The starting design is a nanobody that sits against helices and loops of its target, an XRE family transcriptional regulator from Brevundimonas.

Target sequence: MNSDREQEGAVGNVTGAQLRAARGLLNMSVSDLSERTGLAINTIRKAEKTNGPAEVTTASARLLVTTLESAGVLFIAADRHGAGVRLESPDQEPLRRRRDKPSA

Starting nanobody: QVQLQESGGGLVQPGGSLRLSCAASGFTGDILNSSWVRQAPGEGREWVSRISGDRGFIYYADSVKGRFTIARDNVKNTLYLLMDSLKSDDTAVYYCARRVRTNFLYGIEYYWGQGTQVTVSS

Structure prediction before any mutation:
Amino acid sequence: MNSDREQEGAVGNVTGAQLRAARGLLNMSVSDLSERTGLAINTIRKAEKTNGPAEVTTASARLLVTTLESAGVLFIAADRHGAGVRLESPDQEPLRRRRDKPSA
Amino acid sequence: QVQLQESGGGLVQPGGSLRLSCAASGFTGDILNSSWVRQAPGEGREWVSRISGDRGFIYYADSVKGRFTIARDNVKNTLYLLMDSLKSDDTAVYYCARRVRTNFLYGIEYYWGQGTQVTVSS
């Protein structure tokens, strides 16, 4: 048995509140997320404006979510508790402003 | 068939160095990130380091910052952990893991290797 699987996801139903919270967990600015995704700052602000479903295209929502997931965010769908976000690893510090690329 | 295989572990003296490798094959989804995770006997799992796909996010646990370096070779499809200044507290089984988006409707899967033992002992 060489690998285990873990199922999670909520891309189609991501909320603006989840996006804001994810950036908070990562200590990531809207400008940082804009640079990483290639989305305009106003597109991100629109996505985060409400607490309900993000008001952006499906393609933009997926890009925002996958970028945040790549940085270590888990998006949690609502169940008997509300929707949320958490970090993939329990001891992860918030991201500091990164100045260099990962070494090749 | 998806496969992750670690290698490069072994016995080393304190202050020594090792390079771990994780060869990957059979992946078809979008790789969100790749990680090294260690587990010492009787302990929980500790994420040692993580590197995002193409986005350049890198994480290191405080316990290894400045001593360990994560790197990825996309041509060989291999993840590395370069470990310097090893201490007895680094003794553990080291696993590589991949977080992969396999289907936008059904989400994300984690894949784990079998692990490679690192023992730091005088």

Residues are numbered sequentially along each chain, without an antibody numbering scheme. CDR1 lies against the target helix carrying T66, E69 and S70, CDR2 reaches target R36 and Q92, and CDR3 meets the same helix and the target's N-terminal region. All three loops touch target E88. Every structure here is modelled, and every verdict on binding is a prediction drawn from such a model, not a measurement. Each mutant is made from, and compared with, the best design so far, called the reference.

## Mutant 1: I108T

Binder I108, in CDR3, rests against target E69. Threonine here is expected to enhance affinity, and the mutant becomes the reference. T108 only grazes E69, while binder Y59 gains contact with target S89 and binder R101 hydrogen-bonds to target T66. A smaller, polar residue may suit these acidic surroundings better.

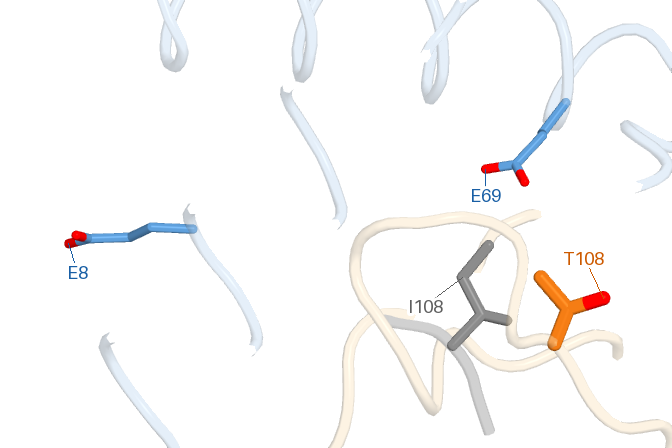
I108T, with the old side chain in gray, the new one in orange, and target E8 and E69 in blue. Each close-up shows one of several predicted models, with close polar atoms joined by dashes; a bond that most other predictions lack is treated as absent in the text.

## Mutant 2: N33R

In CDR1, N33 hydrogen-bonds to target E88. The arginine mutant is expected to be a much weaker binder and is set aside. It cannot be placed reliably on the target. Another positive charge may be unwelcome where binder R50 and R99 already engage E88.

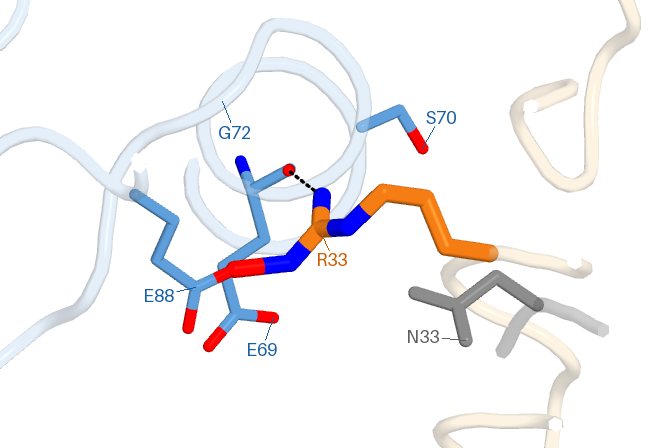
N33R beside target E69, S70 and E88.

## Mutant 3: Y59L

Y59 of CDR2 leans on target S89. Leucine is predicted to be harmless but no improvement, so tyrosine stays. The nanobody shifts and L59 meets target L95, perhaps trading one contact for a comparable one.

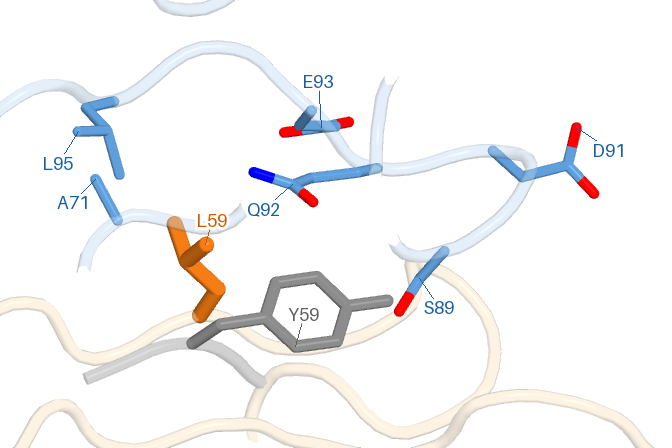
Y59L near target S89, Q92 and L95.

## Mutant 4: R99I

R99 in CDR3 forms salt bridges with target E69 and E88 and hydrogen-bonds to the backbone of E69 and V73. Isoleucine is expected to reduce affinity sharply and is not kept. No dependable binding arrangement emerges, probably because a hydrocarbon side chain supplies neither charge nor hydrogen bonds.

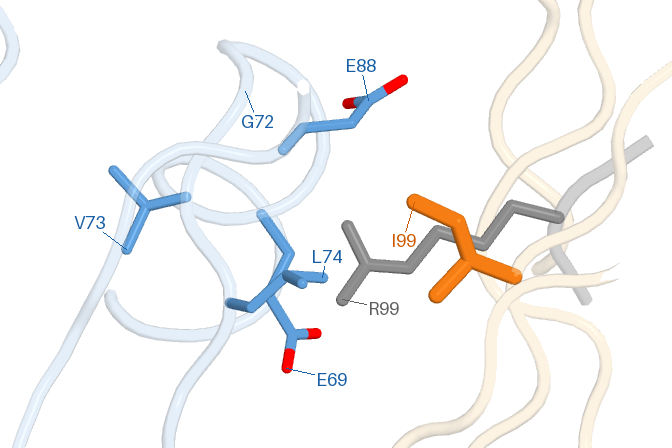
R99I among target E69, V73 and E88.

## Mutant 5: N33Y

Tyrosine now replaces binder N33, a hydrogen-bond partner of target E88. Predicted affinity is essentially unchanged, and the reference stands. Y33 keeps that bond and lies against E88, so a large neutral residue apparently fits. As the nanobody shifts, its L105 reaches target G9 and V14, possibly offsetting losses such as the salt bridge from binder R50 to E88.

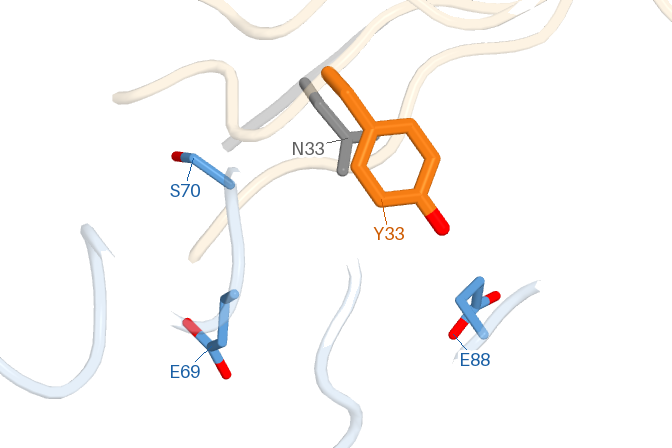
N33Y with target E69, S70 and E88.

## Mutant 6: R50Y

R50 in CDR2 forms a salt bridge with target E88, touches G72 and hydrogen-bonds to S89. Tyrosine is predicted to be harmful, so arginine remains. The mutant's placement is uncertain, and the lost charge pairing is a plausible cause.

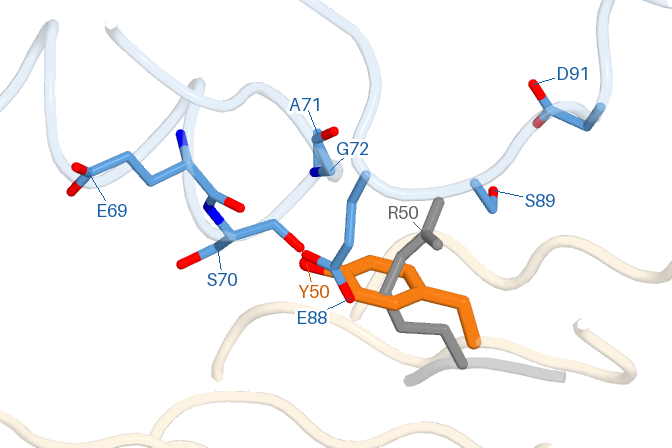
R50Y overlaid on the reference pose, near target G72, E88 and S89.

## Mutant 7: R99S

Serine takes the place of binder R99, which links target E69, V73 and E88. A far weaker binder is expected, and the substitution is dropped. The model settles on no clear pose. Polarity alone seems insufficient in a side chain so short and uncharged.

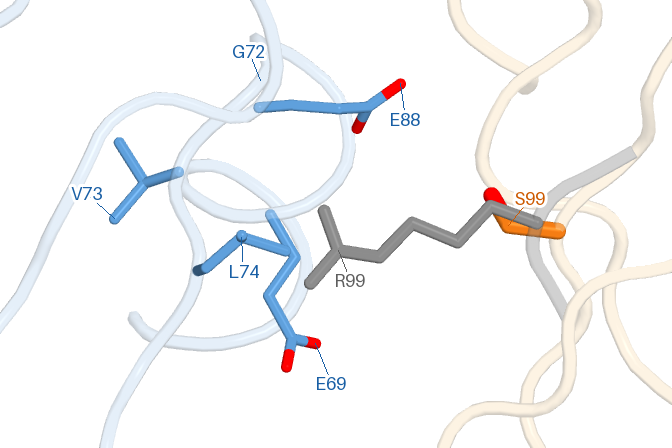
R99S overlaid on the reference pose, with target E69, V73 and E88.

## Mutant 8: R99V

The same binder arginine, paired with target E69 and E88, becomes valine. This is predicted to be very harmful, and R99 stays. The binding geometry is unresolved, presumably because valine, like isoleucine, offers the acidic groups no partner.

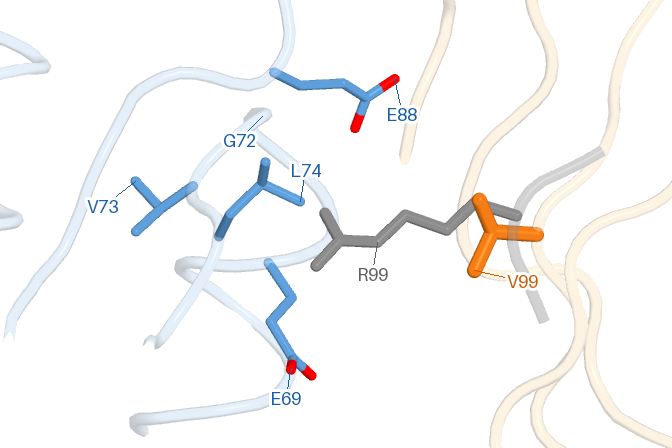
R99V superimposed on the reference pose, beside target E69, V73 and E88.

## Mutant 9: D30G

D30 in CDR1 makes no lasting contact with the target. Glycine is expected to leave affinity about the same and is not adopted. Although the pose shifts, G30 also finds no partner, suggesting that this side chain contributes little.

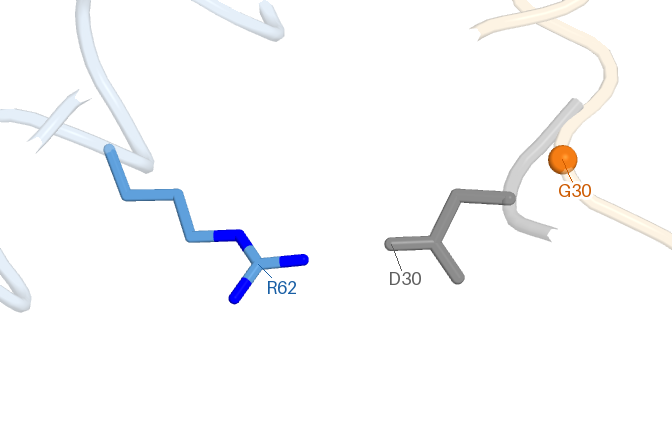
D30G near target R62.

## Mutant 10: R50L

Leucine replaces binder R50, which contacts target G72, E88 and S89. The substitution is expected to reduce affinity greatly and is discarded. No reliable complex is obtained. As with tyrosine, the likely problem is a neutral residue facing the charge of E88.

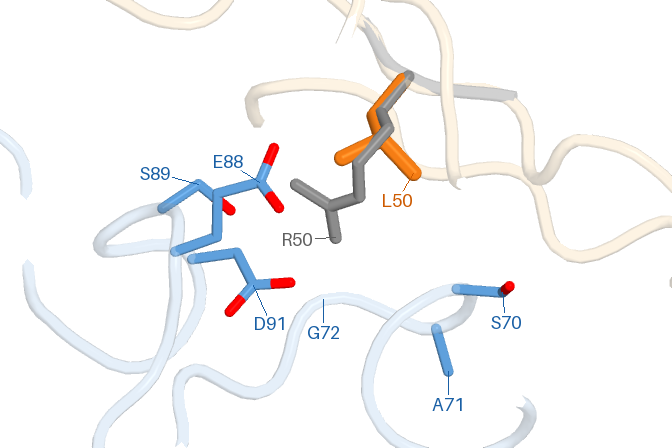
R50L laid onto the reference pose, with target G72, E88 and S89.

## Mutant 11: L105K

L105 in CDR3 has no consistent target partner. With lysine, the nanobody is expected to be a stronger binder, and it becomes the reference, retaining I108T. K105 merely brushes target A10, and binder R101 loses its hydrogen bond to target T66. These contacts do not explain the gain, though lysine may better suit an exposed position.

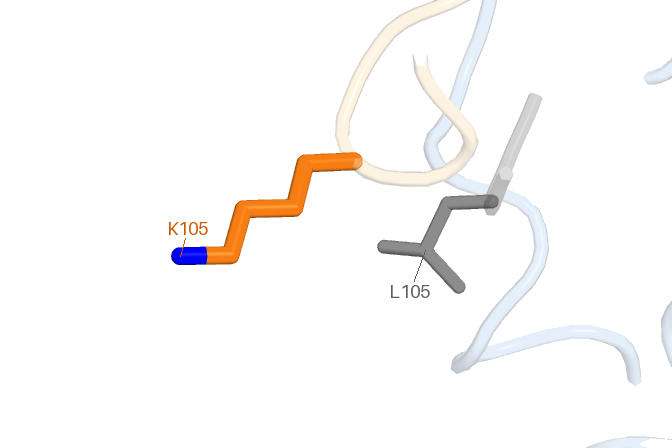
L105K with the old binder laid onto the new pose and no target residue close enough to draw.

## Mutant 12: N33D

In this reference, binder N33 hydrogen-bonds to target E88 and the backbone of E69 and S70. Aspartate is predicted to be severely harmful and is rejected. Its pose is uncertain. Though similar in shape to asparagine, it lacks the amide hydrogen-bond donor and probably repels E88.

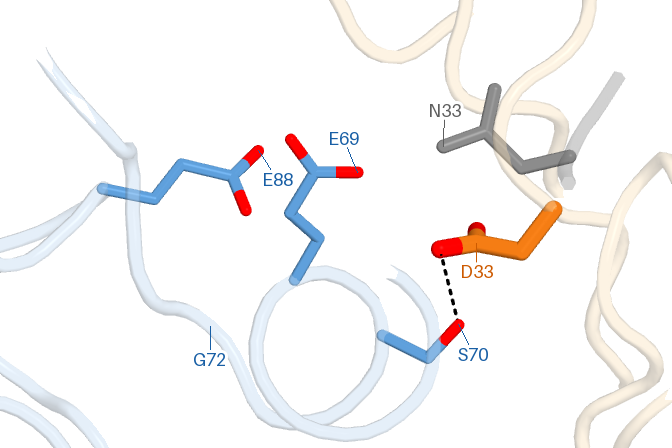
N33D beside target E69, S70 and E88.

## Mutant 13: R50Y

Tyrosine is tried again at binder R50, which now touches target G72, pairs with E88 and hydrogen-bonds to Q92. Here it is expected to reduce affinity steeply, and the reference holds. Again no trustworthy pose results, consistent with a need for the salt bridge in both backgrounds.

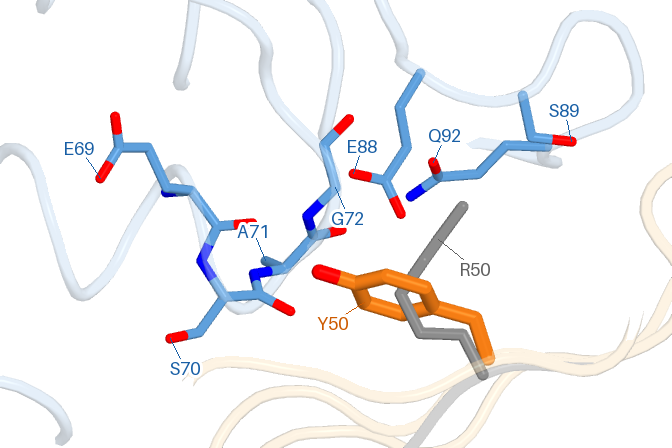
R50Y overlaid on the reference pose, near target G72, E88 and Q92.

## Mutant 14: R99W

Binder R99 now pairs with target E8 as well as E69 and E88, and keeps its backbone hydrogen bonds. The tryptophan mutant is expected to be a much weaker binder and is not retained. It has no well-defined placement, suggesting that bulk cannot stand in for charge.

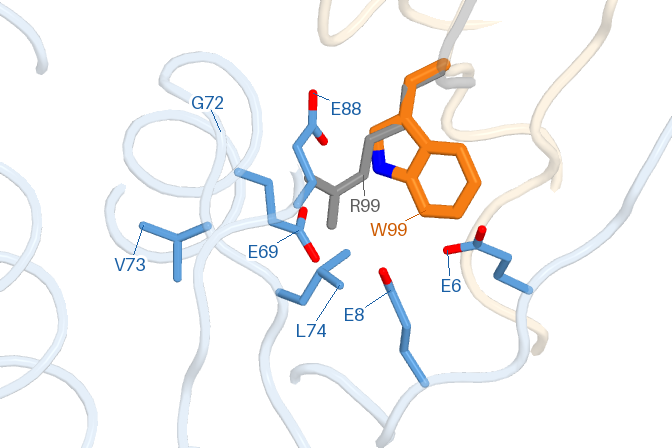
R99W laid onto the reference pose, among target E8, E69 and E88.

## Mutant 15: T108K

Binder T108 hydrogen-bonds to target E8 through both backbone and side chain. Lysine is predicted to be neutral in effect, so threonine stays. K108 has no stable contact, but in the shifted pose binder R101 bonds to target T66 and binder Y106 to target G9. These gains may balance the loss of the E8 bonds and some CDR2 packing.

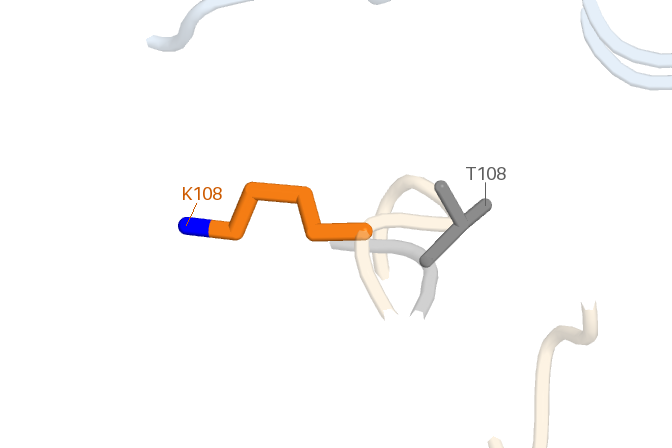
T108K with the old binder laid onto the new pose and no target residue within drawing range.

## Mutant 16: R99K

Lysine replaces binder R99 amid target E8, E69, V73 and E88. It is expected to reduce affinity, and arginine is kept. K99 preserves the backbone hydrogen bonds and the salt bridge to E88, but not the bridges to E8 and E69. Charge seems to do part of the job, while arginine's broad guanidinium group can engage more partners at once.

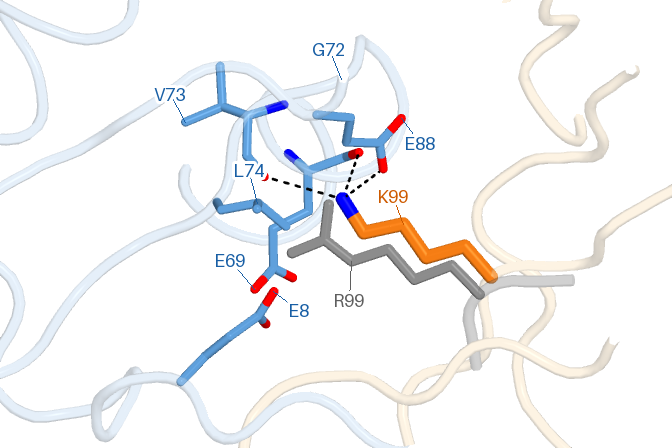
R99K among target E8, E69, V73 and E88.

## Mutant 17: G56Y

G56 in CDR2 has no persistent contact with the target. Tyrosine is expected to enhance affinity greatly, making this mutant the reference. Y56 lies against target R36 and R97. The pose adjusts, with binder D54 gaining a salt bridge to R36 and binder L32 losing its backbone bond to target S70. The benefit probably comes from the aromatic ring, a good packing surface for arginines, together with the new charge pair.

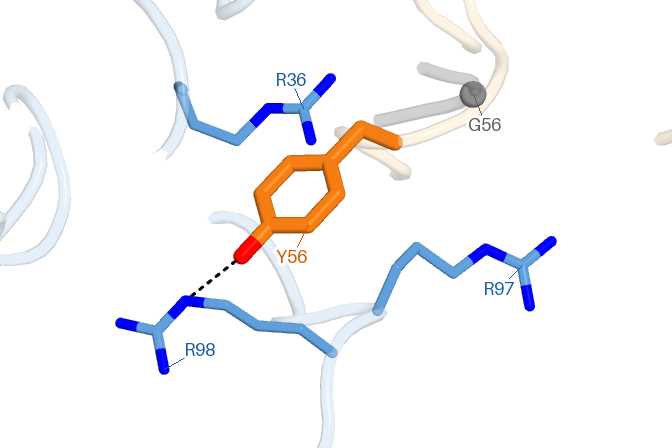
G56Y with target R36, R97 and R98.

## Mutant 18: E109D

E109 in CDR3 has no regular target partner in this reference. Shortening it to aspartate is predicted to be harmless, without benefit, and glutamate stays. The pose shifts, but D109 is likewise unengaged, so its length probably matters little.

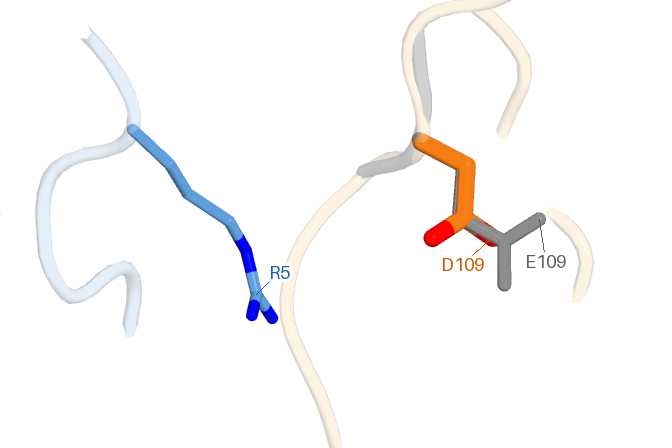
E109D near target R5.

## What the target wants

The best design carries I108T, L105K and G56Y. Its interface is modelled with confidence, and it is expected to be a much stronger binder than the start.

Final nanobody: QVQLQESGGGLVQPGGSLRLSCAASGFTGDILNSSWVRQAPGEGREWVSRISGDRYFIYYADSVKGRFTIARDNVKNTLYLLMDSLKSDDTAVYYCARRVRTNFKYGTEYYWGQGTQVTVSS

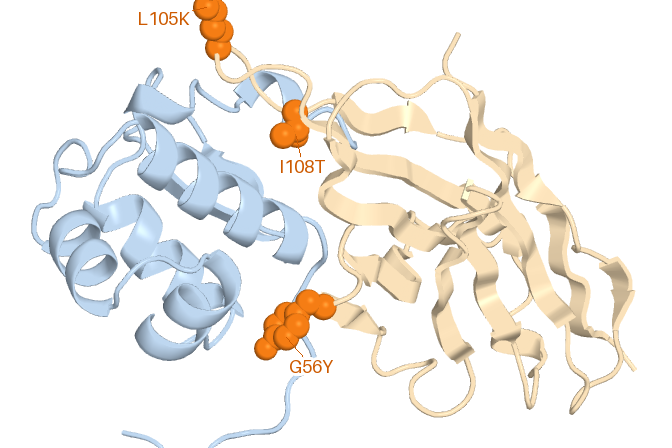
The final complex, with the target in pale blue, the binder in pale orange, and the I108T, L105K and G56Y side chains as orange spheres.

The predictions favor positive charge and hydrogen-bond donors facing target E69, E88 and the nearby backbone. That means arginine at binder positions 50 and 99, and a neutral donor, asparagine or tyrosine, at 33. Beside this polar core they favor tyrosine at 56, against target R36 and R97, with smaller gains from lysine over leucine at 105 and threonine over isoleucine at 108, where lysine does about as well. Binder positions 30, 59 and 109 tolerate the substitutions tried. The changes to avoid, by these predictions, are placing either charge at 33, neutralizing R50, and replacing R99, even with lysine.